The target is a DUF1450 domain-containing protein from Thermanaerosceptrum fracticalcis: MGVRGMVVMEKITVEMCVGTSCHLYGALDLAQVIEEVNMKYPERLEIISRTCLGKCGKGPNVLLAGKLLERITPEELRNEIIQLLRKKEKENESR

The starting binder is a nanobody, numbered sequentially along its chain: QVQLVESGGGLVQAGGSLRLSCAASGSISSNSFRGWYRQAPGKQRELVAAIIIRIITNYADSVKGRFTISRDNAKNTVYLQMNSLKPGDTAVYYCNLLMKRDRKEYDYWGQGTQVTVSS

Computed backbone of the complex, before any changes:
Amino acid sequence: MGVRGMVVMEKITVEMCVGTSCHLYGALDLAQVIEEVNMKYPERLEIISRTCLGKCGKGPNVLLAGKLLERITPEELRNEIIQLLRKKEKENESR
Amino acid sequence: QVQLVESGGGLVQAGGSLRLSCAASGSISSNSFRGWYRQAPGKQRELVAAIIIRIITNYADSVKGRFTISRDNAKNTVYLQMNSLKPGDTAVYYCNLLMKRDRKEYDYWGQGTQVTVSS
């Protein structure tokens, strides 16, 4: 079902919470990782900041491609993003 | 020690524009949140716009498409360009700096600048 000749890849969405009711200082560490990955893989991420992700439990939260990652550490987030980027590249190469 | 100095507020007619500035004195880490909040009489203070780290921005729904936050790192200054102003934008605007440095957390606020939009 592919579209022949289509070379546009959808960006991977990364949504982060920046509201005052969230753990903003932990969110800064996650934001730093997101920006570092975005610099290394330009045009691959769509970064969305939100006031609340609807789940305000302890720890900073991120939605990565629609999947909620709770209490994720900066290094875990980096690994998750990189793995997803590599998976998308592998899928694109098989087409 | 960081101090924040706001400027650029004032009285403007509806449909007009203002540019707020927030200059920071002192060293600012890259691990930072720099934002603008506003508080109108009888309302709670609300986040208007922010820059997180370097390029991540956030805007209140009520100002999206009309307000733009930007920064000049050489001057340690963030700006809020406010276009198509409405009477509902009337408020005291406060700049805020949250940052982490040497495993310490810092929270600084400006004194506020009044923005009044006449109909």
């Amino acid at each position: 079902m592919g579209v022949r000749g289509m070379v546009v890849m959808e960006k991977i969405t990364v949504e982060m919470c920046v509201g005052t009711s969230c753990h903003l200082y932990g969110a800064l560490d996650l934001a730093q990782v997101i920006e570092e990955v975005n610099m290394k893989y330009p045009e691959r991420l769509e970064i969305i900041s939100r006031t609340c992700l609807g789940k305000c439990g302890k720890g900073p939260n991120v939605l990565l491609a629609g999947k909620l990652l709770e209490r994720i550490t900066p290094e875990e987030l980096r690994n998750e993003i990189i793995q997803l980027l590599r998976k998308k590249e592998k899928e694109n190469e098989s087409r | 020690q960081v101090q924040l100095v706001e400027s650029g507020g004032g009285l403007v007619q509806a449909g007009g524009s203002l540019r707020l500035s927030c200059a920071a004195s002192g060293s600012i880490s890259s691990n930072s949140f720099r934002g603008w909040y506003r508080q109108a009489p009888g309302k709670q203070r609300e986040l208007v716009a922010a820059i997180i780290i370097r390029i991540i921005t956030n805007y209140a729904d009520s100002v999206k498409g009309r307000f733009t936050i930007s920064r000049d790192n050489a001057k340690n200054t963030v700006y809020l360009q406010m276009n198509s102003l409405k009477p509902g934008d009337t408020a005291v605007y406060y700049c805020n700096l949250l940052m982490k440095r040497d495993r310490k957390e810092y929270d600084y606020w400006g004194q506020g600048t009044q923005v009044t939009v006449s109909s």

On the target, the site combines a helical surface, including Leu24, Tyr25, Leu28, Asp29, Ala31 and Glu35, with strands carrying Met16, Val18, Ile47 and Ser49. The nanobody's CDR2 spans the strands and the Glu35 region, while CDR1 and CDR3 meet the stretch from target Leu24 to Asp29.

Every structure here is computed, and each substitution's effect is inferred from those models rather than measured. Substitutions are always in the binder, and each design faces the best so far, the incumbent.

## Design 1

The way I see it, p.Ile53Leu/p.Arg101Ile/p.Glu105Leu is a predicted loss for binding. In CDR2, Leu53 gives up target Leu28. In CDR3, position 101 stays unengaged, while Leu105 moves from target Tyr25 to Leu24. Binder Leu98 and Lys100 also leave Tyr25, so poorer coverage of that ring may be the cost.

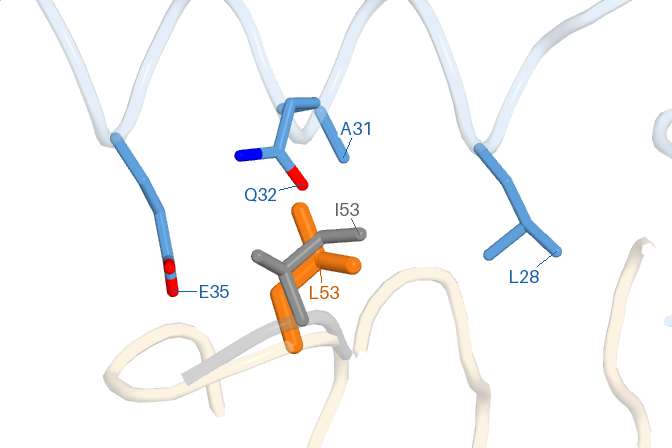
Here is p.Ile53Leu near target Leu28, Ala31 and Glu35, with the old side chain gray, the new orange and the target blue. These views use one predicted model apiece and draw its polar contacts as dashes; the text goes by what most predictions agree on, which may be fewer bonds.

## Design 2

With p.Ile56Glu/p.Leu98Met, predicted binding weakens, and no reliable pose emerges. Binder Ile56 normally rests against target Met16, Ala31, Glu35 and Ile47, and Leu98 against target Leu24 and Tyr25. A carboxylate among greasy side chains, beside another acid, is my suspect, though two things change at once.

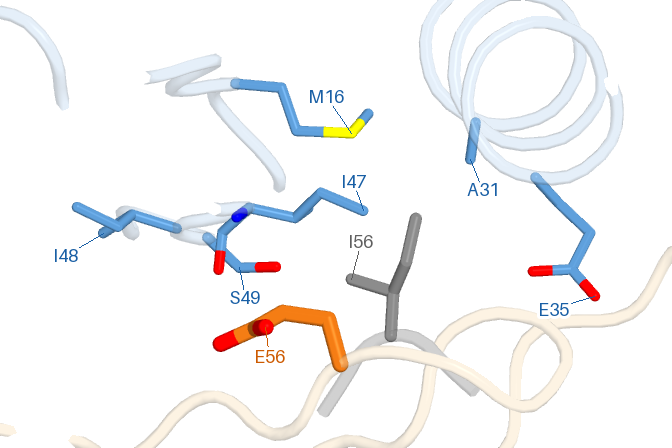
This shows p.Ile56Glu among target Met16, Ala31, Glu35 and Ile47.

## Design 3

The p.Ser32Asn/p.Met99Gln/p.Lys104Glu change hurts predicted binding. These CDR1 and CDR3 positions are peripheral: 32 and 99 still graze target Leu28, and 104 has no stable partner. Binder Asn31 loses its hydrogen bond to target Asp29, but the contacts offer little clear explanation.

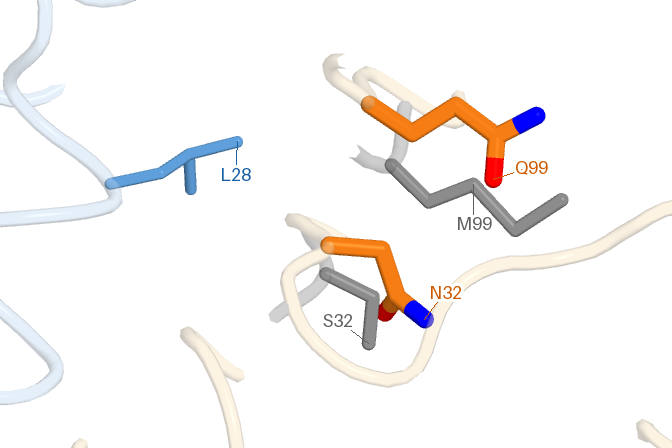
Here p.Met99Gln and p.Ser32Asn appear beside target Leu28.

## Design 4

As I read it, p.Ile53Gly/p.Ile55Thr/p.Asn58Val is a non-event for predicted binding. Gly53 sheds nearly all its packing, Thr55 adds a hydrogen bond to target Glu35, and Val58 trades hydrogen bonds with target Ser49 for packing. Binder Arg54 also loses its salt bridge to Glu35. The contacts don't explain why so much CDR2 disruption is tolerated.

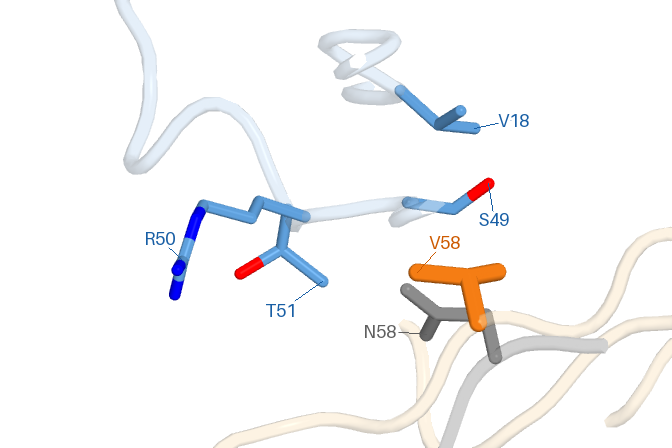
This is p.Asn58Val against target Val18, Ser49 and Arg50.

## Design 5

With p.Phe33Tyr/p.Leu98Asp, modelled binding weakens. Both original residues pack against target Leu24. Now Tyr33, in CDR1, only brushes the surface, and Asp98 abandons target Leu24 and Tyr25 to hydrogen-bond with His23. Polar groups seem a poor exchange for covering this hydrophobic patch.

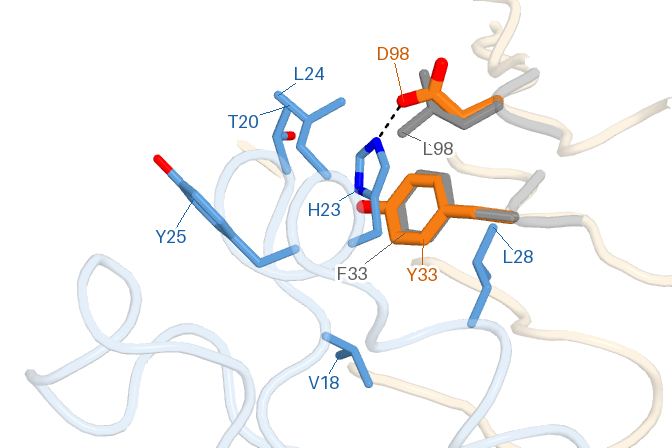
Here are p.Leu98Asp and p.Phe33Tyr around target His23, Leu24 and Tyr25.

## Design 6

The p.Ser30Asp/p.Arg54Lys/p.Ile55Val change hurts computed binding. Asp30 loses a faint touch on target Gln32. Positions 54 through 56 all lose their backbone hydrogen bonds to target Glu35, and Lys54, although positive, fails to keep the salt bridge. A loosened hold on that acid is a plausible cause.

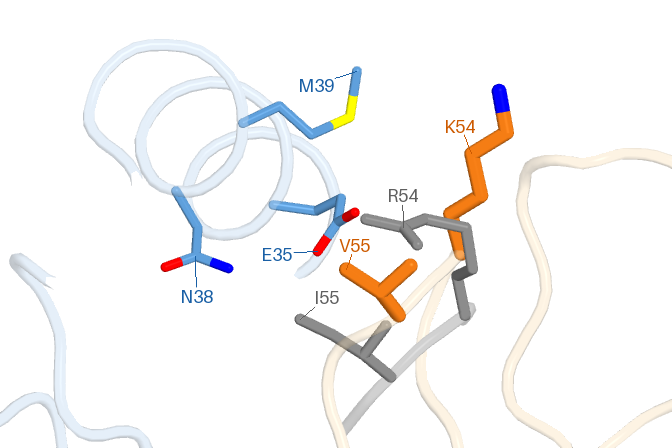
This shows p.Arg54Lys and p.Ile55Val near target Glu35, Asn38 and Met39.

## Design 7

To my eye, p.Phe33Trp/p.Asn58Glu/p.Tyr106Leu is a large predicted loss for binding. The originals contact target Leu24, Ser49 and Tyr25, respectively, and the new complex is too uncertain to interpret. Extra bulk at 33 or charge at 58 could be responsible.

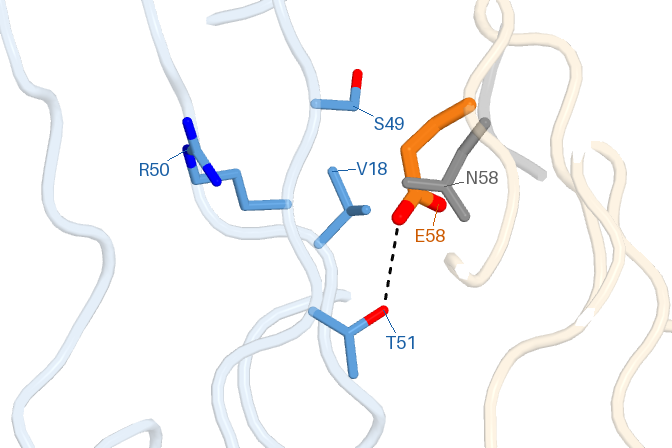
Here p.Asn58Glu sits by target Val18, Ser49 and Arg50.

## Design 8

With p.Asn58Thr/p.Leu98Ile/p.Glu105Phe, predicted binding improves. Thr58 keeps packing on target Val18 and Ser49 and bonding to the Ser49 backbone. Ile98 still covers target Leu24 and Tyr25, while Phe105 reaches Leu28 as well as Tyr25. An aromatic ring should suit that surface better than an acid, but the three substitutions share the credit. This becomes the incumbent.

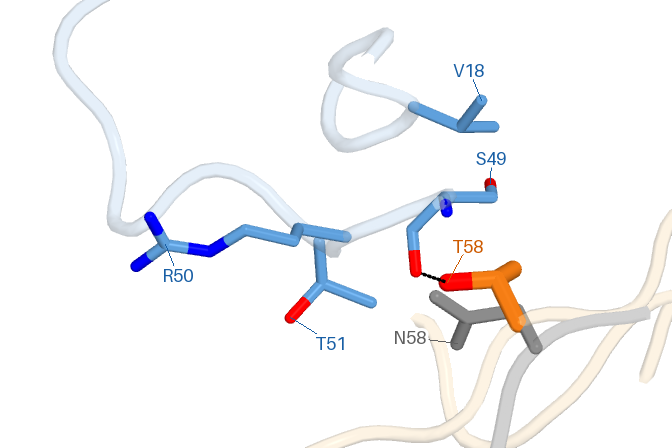
This is p.Asn58Thr beside target Val18 and Ser49.

## Design 9

The p.Asn31Asp/p.Ser32Tyr/p.Ile55Leu change is neutral for predicted binding. Asp31 drifts out of contact, Tyr32 turns a light touch on target Leu28 into packing, and Leu55 keeps only its backbone bond to target Glu35. Gains and losses may cancel, and the incumbent stays.

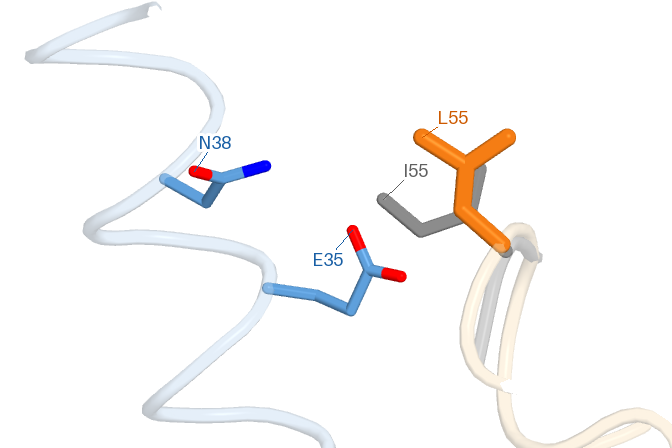
Here is p.Ile55Leu near target Glu35 and Asn38.

## Design 10

The way I see it, p.Ile52Arg/p.Ile55Tyr is a large loss for modelled binding, leaving no trustworthy pose. In the incumbent's CDR2, Ile52 lies against target Val18 and Ile55 against target Glu35. Burying arginine's charge beside that valine would probably be costly, though the tyrosine may contribute.

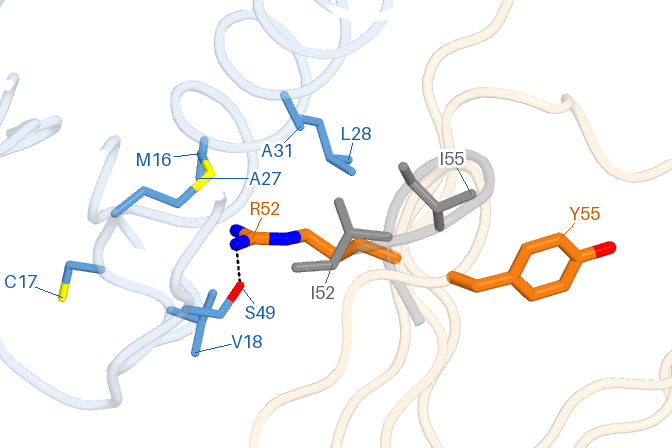
This shows p.Ile52Arg and p.Ile55Tyr, with target Met16, Val18, Leu28 and Ala31.

## Design 11

With p.Asn31Leu/p.Ile98Val/p.Lys100Leu, predicted binding weakens sharply. Leu31 gains packing on target Gln32, but the shorter Val98 loses target Leu24 and Tyr25, and Leu100 cannot form lysine's salt bridge to target Asp29. CDR3 appears to give up both its hydrophobic and its charged anchor.

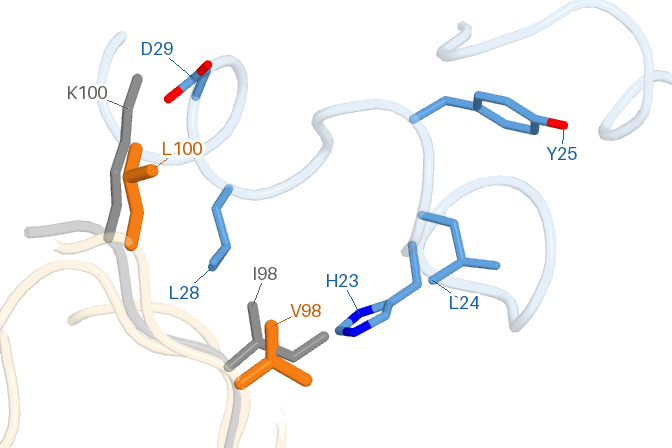
Here p.Ile98Val and p.Lys100Leu face target Leu24, Tyr25 and Asp29.

## Design 12

The p.Ile55Val/p.Ile98Arg/p.Phe105Trp change badly hurts computed binding. Val55 keeps its backbone bond to target Glu35 without packing there. Arg98 extends onto target Leu28, and Trp105 adds a hydrogen bond to target Asp29. These extra contacts don't explain the drop; I suspect the price of placing a charge against the target's leucines.

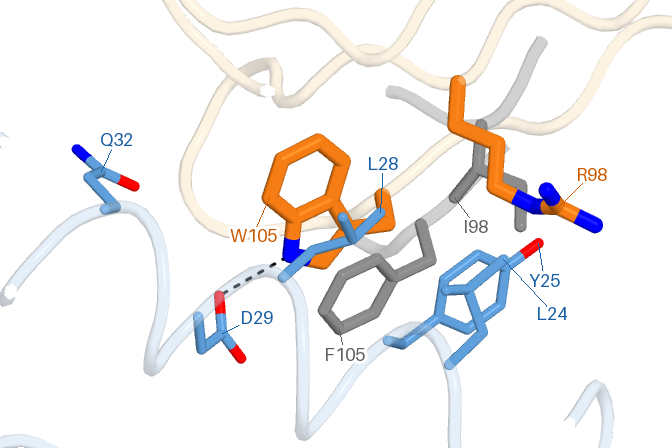
These are p.Phe105Trp and p.Ile98Arg over target Leu24, Tyr25, Leu28 and Asp29.

## Design 13

As I read it, p.Ser32Asn/p.Ile56Met/p.Lys100Thr is a predicted loss for binding. Asn32 skims target Leu28 as serine does, and Met56 retains isoleucine's contacts while adding target Met16. Thr100, however, forfeits the salt bridge to target Asp29, the likeliest explanation.

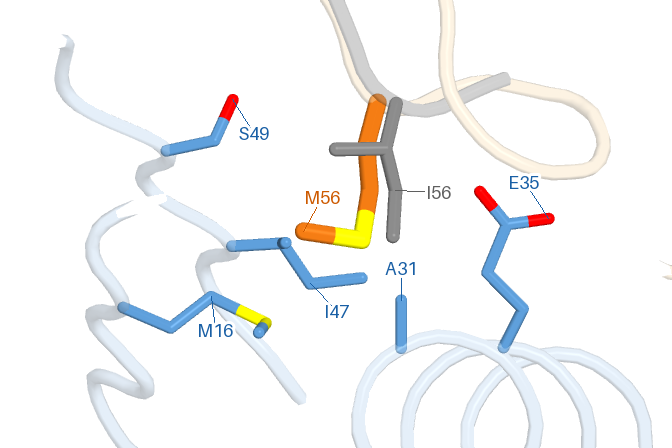
This shows p.Ile56Met among target Met16, Ala31, Glu35 and Ile47.

## Design 14

With p.Lys100Arg, predicted binding holds steady. Arginine preserves both the packing and the salt bridge with target Asp29, and binder Asp107 picks up a hydrogen bond to target Tyr25. Either long, positive side chain seems to serve, and the incumbent keeps lysine.

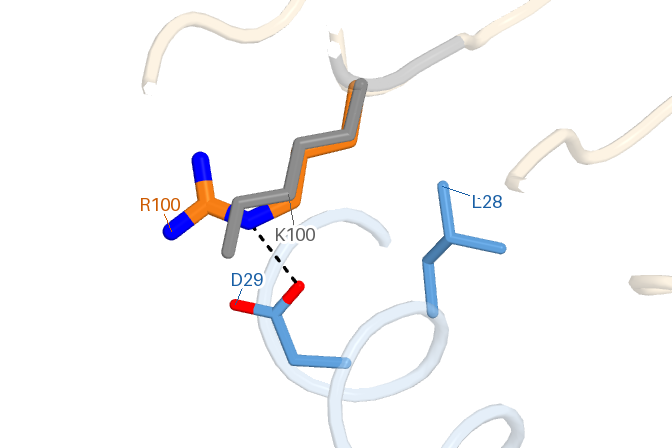
Here is p.Lys100Arg beside target Leu28 and Asp29.

## Design 15

The p.Ser32Val/p.Phe33Leu/p.Ile56Tyr change hurts modelled binding. Val32 and Leu33 keep their predecessors' contacts. Tyr56 gains target Met16 and Ile34, but positions 54 through 56 lose their backbone bonds to target Glu35. The bulky ring may be displacing the loop.

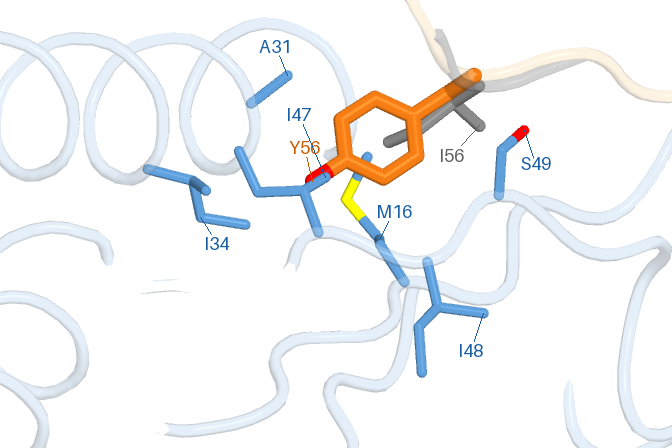
This shows p.Ile56Tyr near target Met16, Ile34 and Ile47, with the old binder overlaid on the new pose.

## Design 16

To my eye, p.Ile52Leu is a predicted gain for binding. Isoleucine packs only against target Val18, whereas leucine also reaches target Leu28 and Ala31, and binder Ile56 gains target Ile34. Moving the branch one carbon outward apparently fills the space between strand and helix better. This lone substitution earns the credit and joins the incumbent.

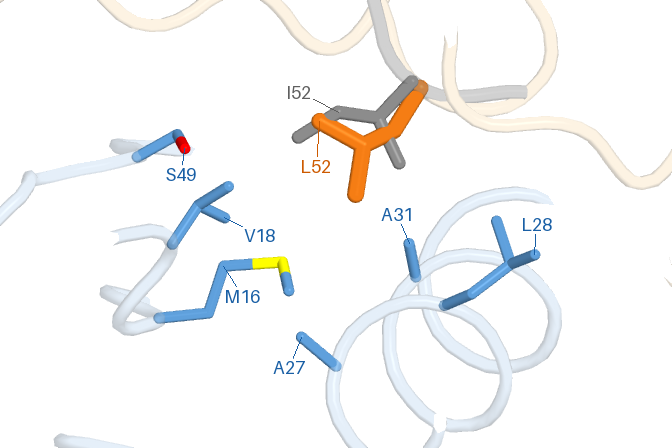
Here p.Ile52Leu lies among target Val18, Leu28 and Ala31.

## Design 17

With p.Asn31Ile/p.Asp107Asn, computed binding improves. Ile31 has no lasting contact, where asparagine grazes the helix. In CDR3, Asn107 turns a faint touch on target Tyr25 into a hydrogen bond. Aspartate makes that bond in design 14 without benefit, so shedding the charge, or an indirect effect of Ile31, may matter. Both substitutions carry forward.

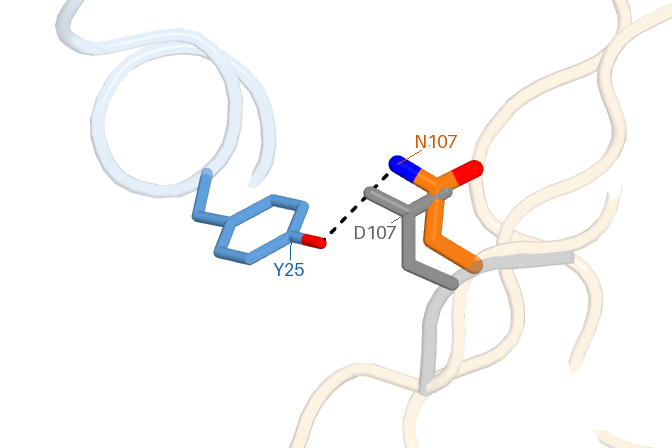
This is p.Asp107Asn next to target Tyr25.

## Design 18

The p.Tyr59Arg change is neutral for predicted binding. Either residue merely brushes target Thr51 from the edge of CDR2, which probably explains the indifference, although neighboring binder Thr58 rearranges its strand contacts. The incumbent keeps tyrosine.

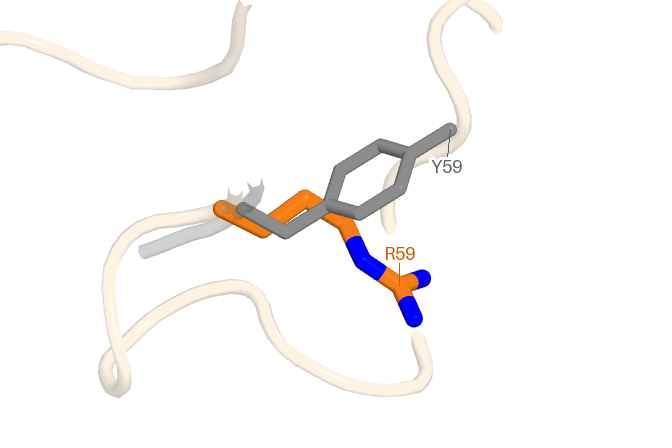
Here is p.Tyr59Arg, with no target residue near enough to draw.

## Design 19

The way I see it, p.Leu52Phe/p.Ile56Met is a large predicted loss for binding. Phe52 gives up target Met16 and Ala31 and picks up Leu24, Met56 adds target Met16, and binder Thr58 loses target Ser49. The ring may be too large for its space, though methionine's part is not isolated.

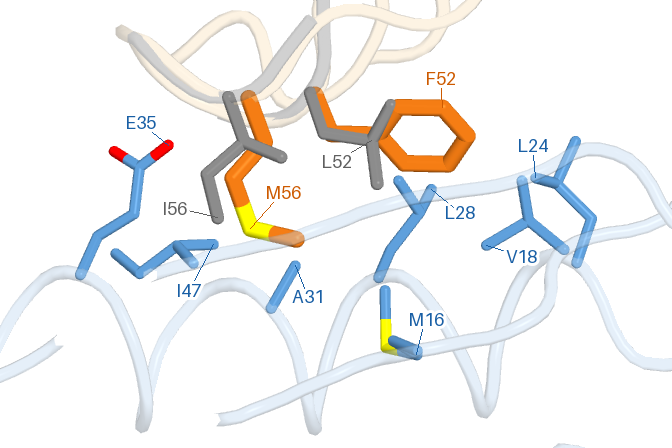
These are p.Leu52Phe and p.Ile56Met among target Met16, Val18, Leu28 and Ala31.

## What the target wants

The best overall is design 17, carrying p.Asn31Ile/p.Ile52Leu/p.Asn58Thr/p.Leu98Ile/p.Glu105Phe/p.Asp107Asn. Its modelled interface is confident, and its predicted binding is far better than at the start.

Its sequence is: QVQLVESGGGLVQAGGSLRLSCAASGSISSISFRGWYRQAPGKQRELVAAILIRIITTYADSVKGRFTISRDNAKNTVYLQMNSLKPGDTAVYYCNLIMKRDRKFYNYWGQGTQVTVSS

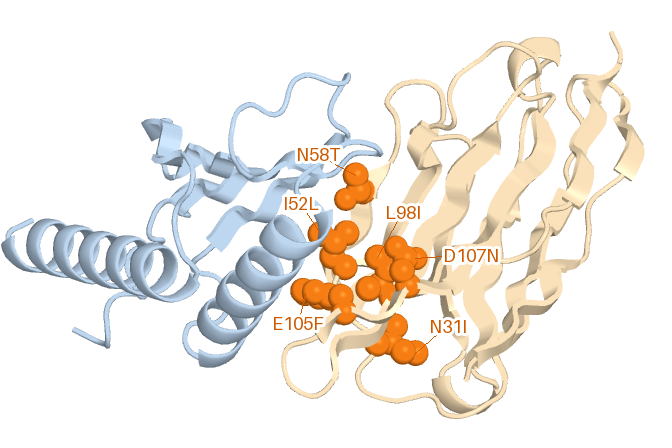
The whole complex shows the target in pale blue, the binder in pale orange and the substituted side chains as orange spheres.

The predictions favor hydrophobic side chains of the proper size and shape. The clearest case is leucine at binder position 52, fitted among target Met16, Val18, Leu28 and Ala31. They also favor isoleucine at 56, against target Ala31 and Ile47, and Phe33, Ile98 and Phe105 over the target's Leu24, Tyr25 and Leu28 patch.

Around that core, the favored polar contacts are lysine or arginine at binder position 100 for target Asp29, the backbone of 54 through 56 for target Glu35, threonine at 58 for target Ser49, and asparagine at 107 for target Tyr25.

The models argue against charges at binder positions 52, 56 and 98, aromatic bulk at 52 and 56, a shorter side chain at 98, and removing the positive charge at 100. Those warnings all come from combined substitutions, so they are less certain than the preference for Leu52.